Student: The target is TsaE, a bacterial tRNA threonylcarbamoyladenosine biosynthesis protein: MEYFSNSPEDTKGFAFSFSKKINCGQIIALIGDLGSGKTTFSKGFAKGLGIENTVSSPTFKLVSEYHNEFSLFHIDCYRLEDVNEFLIIGGQELLSNREAVILIEWPERIKPLWEKDWIYVYFEHDDKNSNKRKIIIKDSVK

The starting design is a 66-residue minibinder: SVLEMAQALHRVVKRATANDNDMVVRLGARGYRRLVVLARDNKDPEVAQLLREIKGDLDGYARRHQ

In silico complex, binder last:
Amino acid sequence: MEYFSNSPEDTKGFAFSFSKKINCGQIIALIGDLGSGKTTFSKGFAKGLGIENTVSSPTFKLVSEYHNEFSLFHIDCYRLEDVNEFLIIGGQELLSNREAVILIEWPERIKPLWEKDWIYVYFEHDDKNSNKRKIIIKDSVK
Amino acid sequence: SVLEMAQALHRVVKRATANDNDMVVRLGARGYRRLVVLARDNKDPEVAQLLREIKGDLDGYARRHQ
């Protein structure tokens, strides 16, 4: 599935609608460069799940947890050097939480842990307009 | 390997304690206890040194945040 966003508000609206299709136990991996819209998407996604808190990328914290009917774990792997840093602190246990939705930024840093049933969301710049974004969703469960 | 896991934990704990990242420090302390068990028969002096440094960082953090 491909979506073309014209603004941060358009990205938030798309993420809001997309979140309504997401259930507990699902992992959403966000792939894209700095400034590609991952944090904007995360804000709209969290709002669509009914989370009223201000959501920001937990780049320095690694993990933030937000609560409503279920938990949202927002993981930012940017600062990880390799997958062992994630594993040694119990990262697999975190990813195995069936009662939560998990949102991962910079999932490339834990690539050996990727699974077919994750939802992969790619953020690309539009070559014609730097304010536009292309959002590609790959769901390999099907 | 045990050495690779010790190196990884050392990096994580050093960053977390330096940045006062309490959640990751707590996860790192749990990882340290697991690594000590995994390394109990390991004779590599580099692993032993890394474990001492990790403990030192964790203890230093605990003293600052009593």
């Amino acid at each position: 599935m491909e979506y073309f966003s014209n603004s941060p508000e358009d990205t938030k609206g798309f993420a809001f609608s997309f979140s309504k299709k997401i259930n507990c136990g699902q992992i959403i991996a966000l792939i894209g460069d700095l400034g590609s819209g991952k944090t904007t998407f995360s804000k709209g996604f969290a709002k669509g799940l009914g989370i009223e808190n201000t959501v920001s990328s937990p780049t320095f914290k690694l993990v933030s947890e937000y609560h409503n009917e279920f938990s949202l774990f927002h993981i930012d792997c940017y600062r990880l050097e390799d997958v062992n840093e994630f594993l040694i602190i119990g990262g697999q246990e975190l990813l195995s939480n069936r009662e939560a939705v998990i949102l991962i930024e910079w999932p490339e840093r834990i690539k050996p842990l990727w699974e077919k049933d994750w939802i992969y969301v790619y953020f690309e710049h539009d070559d014609k307009n730097s304010n536009k974004r292309k959002i590609i969703i790959k769901d390999s469960v099907k | 390997s045990v050495l690779e896991m010790a190196q990884a934990l050392h990096r994580v704990v050093k960053r977390a304690t330096a940045n006062d990242n309490d959640m990751v420090v707590r996860l790192g302390a749990r990882g340290y206890r697991r690594l000590v068990v995994l390394a109990r028969d390991n004779k590599d002096p580099e692993v032993a040194q890394l474990l001492r440094e990790i403990k030192g960082d964790l203890d230093g953090y605990a003293r600052r945040h009593q």

How does it sit on the target?

Tutor: The structures and binding effects here are all computed, so treat them as plausible guesses rather than measurements. On the binder's first helix, Arg11 and Arg15 form salt bridges within the target's acidic patch of Glu81, Asp82 and Glu85, while Met5 and Leu9 rest against target Ile88. A loop passes target Lys61, and the second helix meets target Val63 and Ile89.

Student: The first candidate puts proline in place of Ala8, methionine in place of Arg15 and glutamine in place of Arg34. Better, worse or a tie?

Tutor: Ala8 lies against target Asn84 and Glu85, Arg15 pairs with Glu85, and Arg34 on the second helix grazes target Leu87, Ile88 and Gly90. The prediction is worse, with no reliable pose. Proline may disrupt the helix, and two positive charges disappear. The start remains the working design.

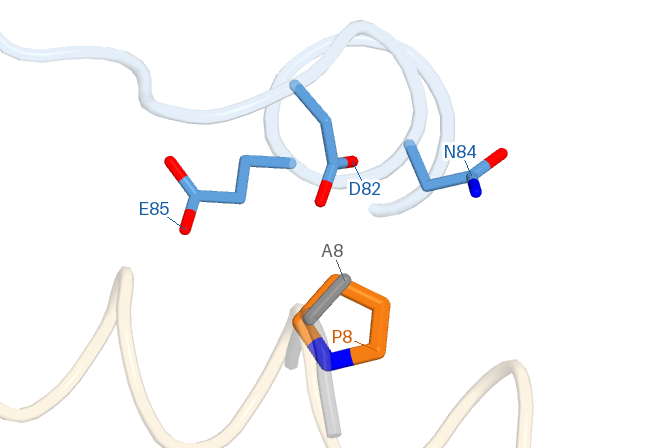
Proline in place of Ala8 near target Asp82, Asn84 and Glu85, with the old side chain gray, the new orange and target residues blue. In every panel, a dashed line is a polar contact in that particular model; only those that persist from model to model count as bonds in the text.

Student: Are leucine in place of Glu4, glutamate in place of Ala8 and glycine in place of Arg15 harmful or helpful?

Tutor: Glu4 only brushes target Asn84, while the other two touch target Glu85. Harmful, the prediction says, so they are dropped. The binder's placement is uncertain, but adding a carboxylate and removing an arginine beside acidic residues could cause repulsion.

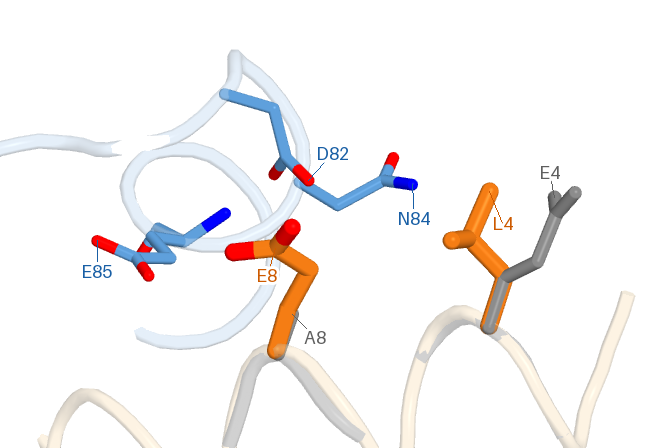
Glutamate in place of Ala8 and leucine in place of Glu4, overlaid on the earlier pose by target Asp82, Asn84 and Glu85.

Student: Do isoleucine in place of Val12, phenylalanine in place of Leu27 and leucine in place of Gly31 sacrifice binding strength?

Tutor: The originals meet target Glu85, Ile89 and, faintly, Ile88, respectively. Yes, predicted strength is sacrificed. No trustworthy pose emerges; three larger side chains may crowd the interface.

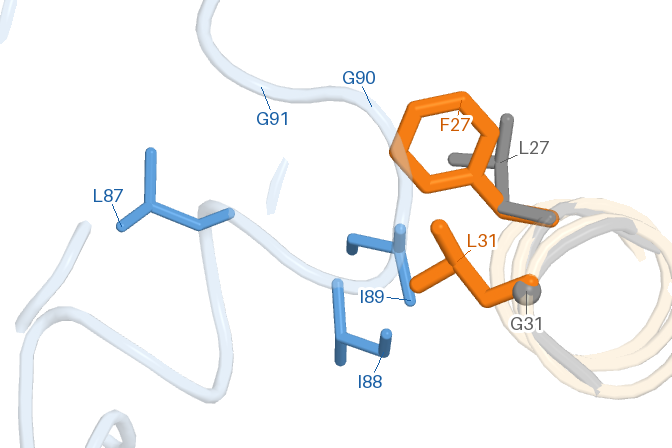
Phenylalanine in place of Leu27 and leucine in place of Gly31, overlaid on the earlier pose by target Leu87 through Gly91.

Student: What does aspartate in place of Asn21 do to the interaction?

Tutor: This loop residue leans on target Lys61 and hydrogen-bonds to its backbone. The mutation greatly tightens the modelled interaction and enters the working design. Asp21 stays against Lys61 but bonds to the backbone of target Leu62. Binder Arg15 and Val24 gain contacts with target Arg79 and Leu62, respectively, while Met5 and Arg11 lose some packing. A carboxylate accepts backbone hydrogen bonds well and suits a nearby lysine, so it probably anchors the loop better.

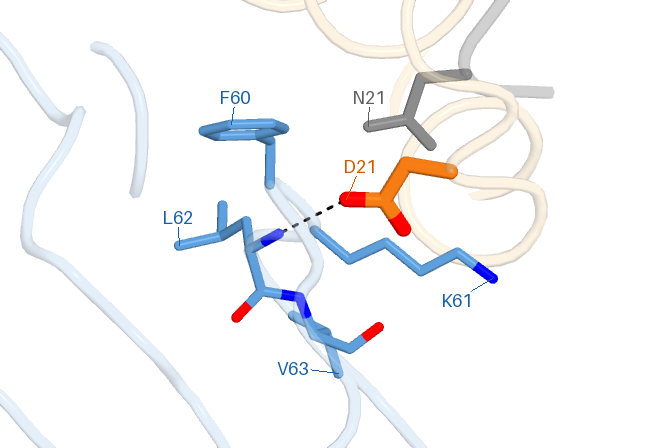
Aspartate in place of Asn21, with target Phe60, Lys61, Leu62 and Val63.

Student: Do threonine in place of Ala8, phenylalanine in place of Met23 and asparagine in place of Gly31 leave binding intact?

Tutor: Ala8 touches target Asn84 and Glu85, Met23 touches target Val63 and Phe73, and Gly31 skims Ile88. Yes, and predicted binding improves, so all are kept. Thr8 adds target Ile88, Phe23 adds target Glu65 and Leu94, and Asn31 meets both isoleucines, bonding to the Ile89 backbone. Fuller packing probably helps, though no single mutation can take the credit.

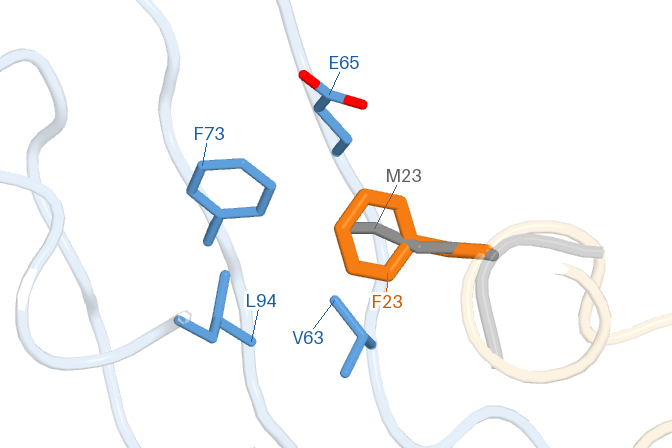
Phenylalanine in place of Met23, with target Val63, Glu65, Phe73 and Leu94.

Student: How would you tag threonine in place of Asn31: better, worse or tie?

Tutor: Asn31 has those contacts with target Ile88 and Ile89. Better, by prediction, and it joins the working design. Thr31 nestles against Ile88 and bonds to that backbone instead, while binder Arg11 regains a salt bridge to target Asp82 lost in the previous step. The shorter polar side chain may fit this gap more comfortably.

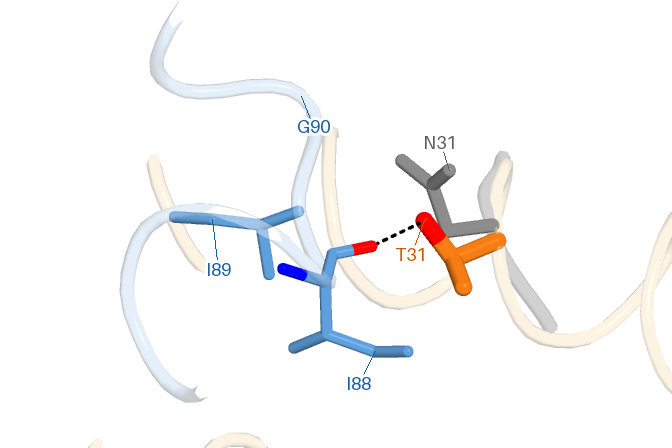
Threonine in place of Asn31, with target Ile88, Ile89 and Gly90.

Student: Is asparagine in place of His65 harmful or helpful?

Tutor: His65, on the third helix, has no lasting target contact. Neither; it is predicted to be roughly neutral, presumably because asparagine makes none either. Histidine stays.

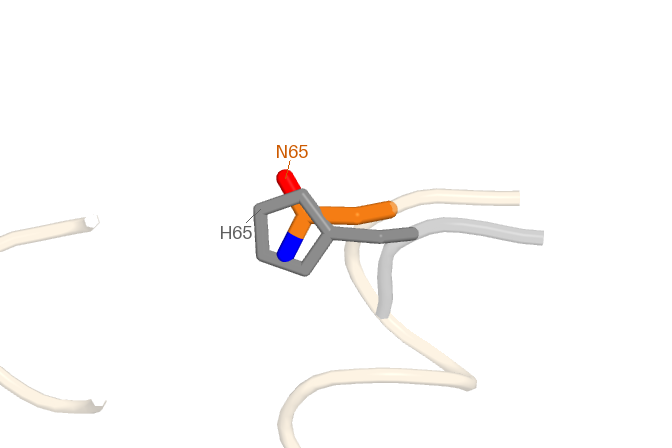
Asparagine in place of His65, with no target residue close enough to draw.

Student: Does glutamate in place of Met5 cost binding strength?

Tutor: Met5 rests on target Ile88. No, computed strength is preserved, though methionine stays. Glutamate touches Ile88 too, perhaps through the carbon stretch of its side chain.

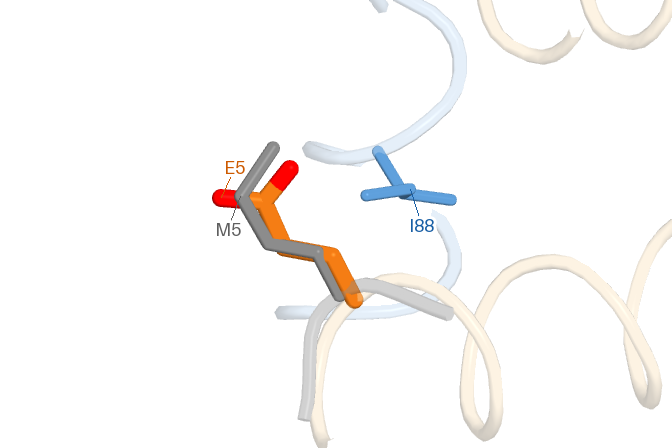
Glutamate in place of Met5, with target Ile88.

Student: What happens with tyrosine in place of Arg15, asparagine in place of Phe23 and isoleucine in place of Leu27?

Tutor: Arg15 now pairs with target Glu81 and Glu85, Phe23 covers target Val63, Phe73 and Leu94, and Leu27 meets Ile89. The predicted interaction loosens greatly, leaving no dependable pose. Losing both charge pairing and hydrophobic cover is a likely cause.

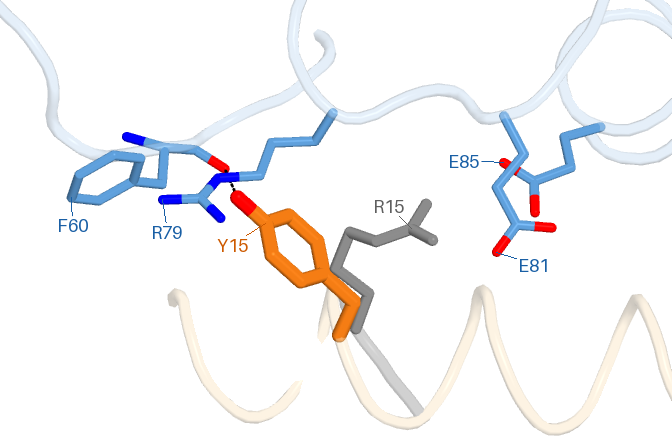
Tyrosine in place of Arg15, with target Phe60, Arg79, Glu81 and Glu85.

Student: Does glutamate in place of Arg15, alone, leave binding intact?

Tutor: Arg15 bridges those same two target glutamates. No, it severely impairs predicted binding. Glu15 finds a salt bridge with target Arg79, but the original bridges go, as does binder Arg11's link to Asp82. The new pairing apparently cannot offset placing an acid in an acidic patch.

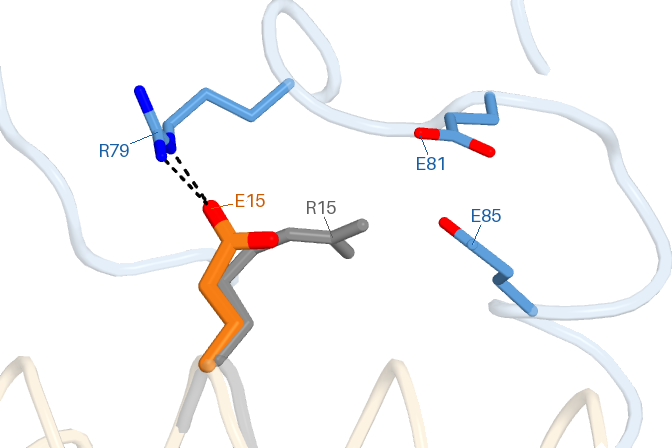
Glutamate in place of Arg15, with target Arg79, Glu81 and Glu85.

Student: Take histidine in place of Thr8, glutamine in place of Arg15 and isoleucine in place of Leu27. Better, worse or tie?

Tutor: Thr8 sits against target Asn84, Glu85 and Ile88, Arg15 holds the glutamates, and Leu27 touches Ile89. Far worse in the prediction, with the pose unresolved. The missing positive charge is a reasonable suspect, but the other mutations may contribute.

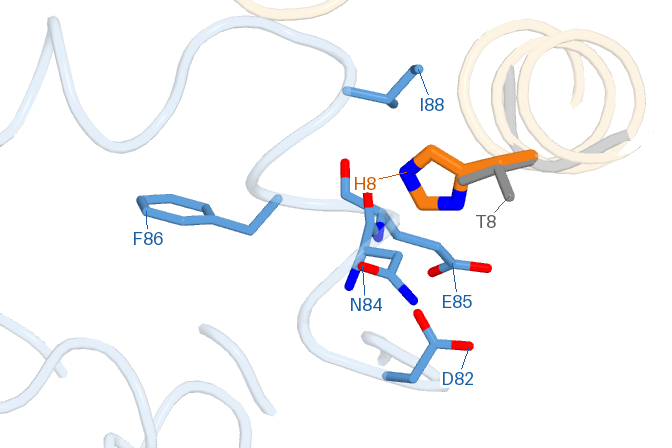
Histidine in place of Thr8, overlaid on the earlier pose by target Asn84, Glu85 and Ile88.

Student: Do tyrosine in place of Arg11, glutamine in place of Asn19 and valine in place of Gly28 help or harm the complex?

Tutor: Arg11 bridges target Glu81, Asp82 and Glu85, Asn19 touches target Phe60, and Gly28 hardly reaches Ile89. They are expected to harm it greatly. Without a credible pose, I can only suggest lost salt bridges or crowding by valine.

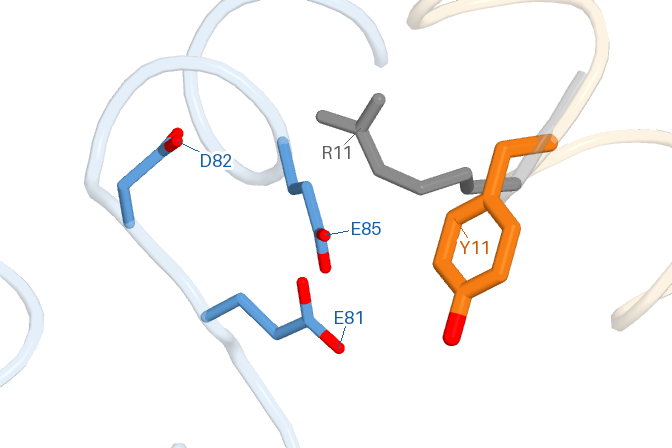
Tyrosine in place of Arg11, with target Glu81, Asp82 and Glu85.

Student: Do leucine in place of Ala6, isoleucine in place of Thr8 and arginine in place of Leu27 sacrifice strength?

Tutor: Ala6 has no stable contact, Thr8 meets target Asn84, Glu85 and Ile88, and Leu27 meets Ile89. No, predicted strength improves, and this candidate becomes the working design. Leu6 stays off the interface and Ile8 keeps the same neighbours. Arg27 still lies on target Ile89 and adds hydrogen bonds to the backbone there and at Gly90. Target Glu65 also gains a salt bridge from binder Arg26 and contact with Phe23. These polar links may explain the gain, though the mutations are not separated.

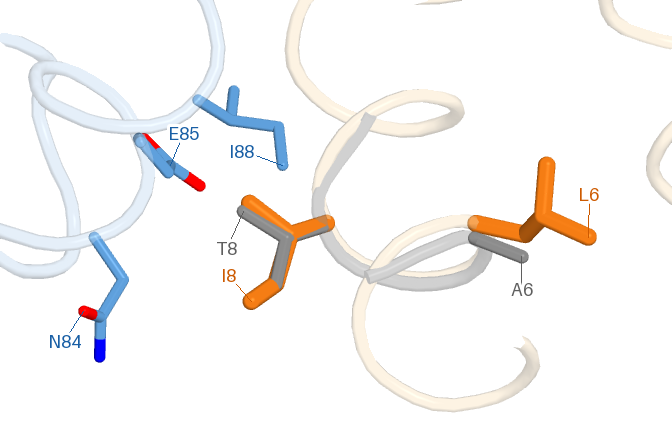
Isoleucine in place of Thr8 and leucine in place of Ala6, with target Asn84, Glu85 and Ile88.

Student: What does tyrosine in place of Asn19 do?

Tutor: Asn19 lies against target Phe60. Nothing notable; the modelled interaction holds. Tyrosine touches the same ring without finding another partner, and asparagine stays.

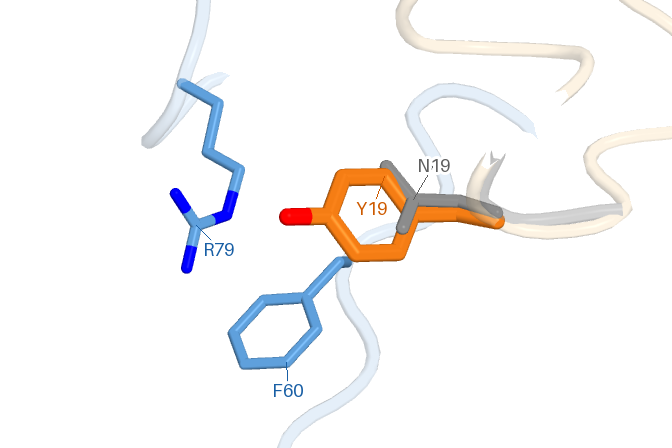
Tyrosine in place of Asn19, with target Phe60 and Arg79.

Student: Does lysine in place of Arg15 leave binding intact?

Tutor: Here Arg15 touches target Arg79 and pairs with Glu85. Yes, predicted binding is essentially untouched. Lysine keeps the salt bridge and bonds to the Arg79 backbone, suggesting that positive charge matters more than exact shape. Arginine stays.

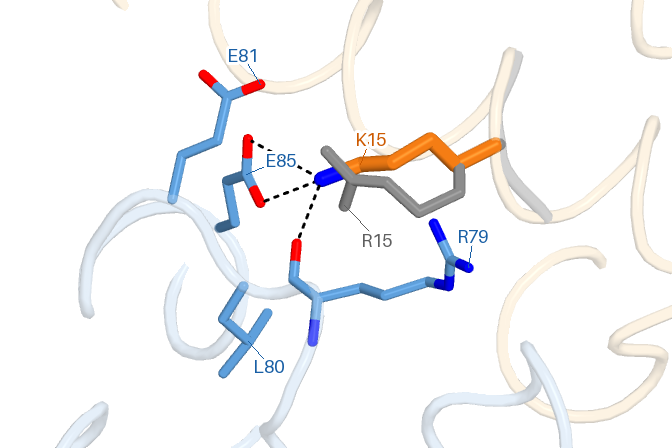
Lysine in place of Arg15, with target Arg79, Leu80, Glu81 and Glu85.

Student: Is methionine in place of Phe23 better, worse or a tie?

Tutor: Phe23 covers target Val63, Glu65, Phe73 and Leu94. Worse, as computed, so phenylalanine stays. Methionine reaches only Val63 and Phe73, and binder Arg26 loses its bridge to Glu65. The ring probably fills this site more completely.

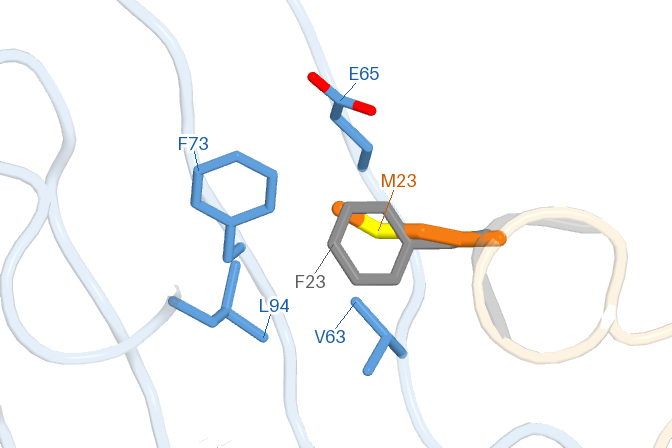
Methionine in place of Phe23, with target Val63, Glu65, Phe73 and Leu94.

Student: Which design comes out best overall?

Tutor: The working design with Leu6, Ile8, Asp21, Phe23, Arg27 and Thr31, which has a confidently modelled interface and is predicted to bind far better than the start: SVLEMLQILHRVVKRATANDDDFVVRRGARTYRRLVVLARDNKDPEVAQLLREIKGDLDGYARRHQ

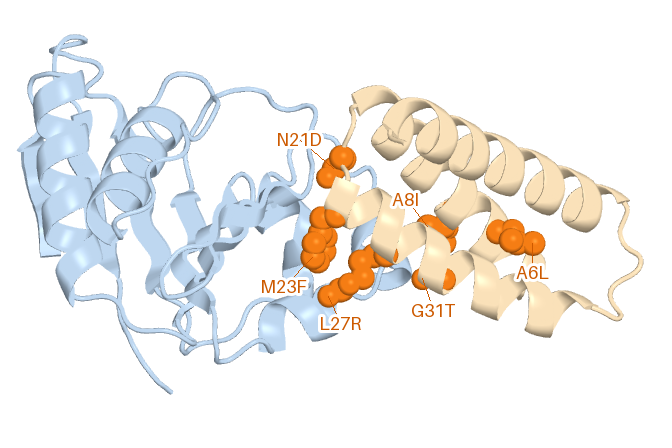
The final complex, with the target pale blue, the binder pale orange and side chains that differ from the start as orange spheres.

Student: So what does this target want from a binder?

Tutor: The predictions favor positive charge facing target Glu81, Asp82 and Glu85: arginine at binder position 11, and arginine or lysine at 15. They favor aspartate at 21 and threonine at 31, bonding to the target backbone at Leu62 and Ile88, and phenylalanine at 23 over target Val63, Phe73 and Leu94.

Around these, binder Ile8, Leu9, Val12 and Val24 give nonpolar cover to target Ile88 and Ile89. Binder Arg27 reaches the backbone nearby, and Arg26 and Arg30 pair with target Glu65 and Glu93, though none of these supporting residues is tested alone. Positions 5, 19 and 65 tolerate the mutations tried.

The predictions argue against an acid at 15 or giving up the ring at 23. Less certainly, because the mutations come in groups, they disfavor uncharged residues at 11 or 15, proline, glutamate or histidine at 8, and added hydrophobic bulk at 27, 28 or 31.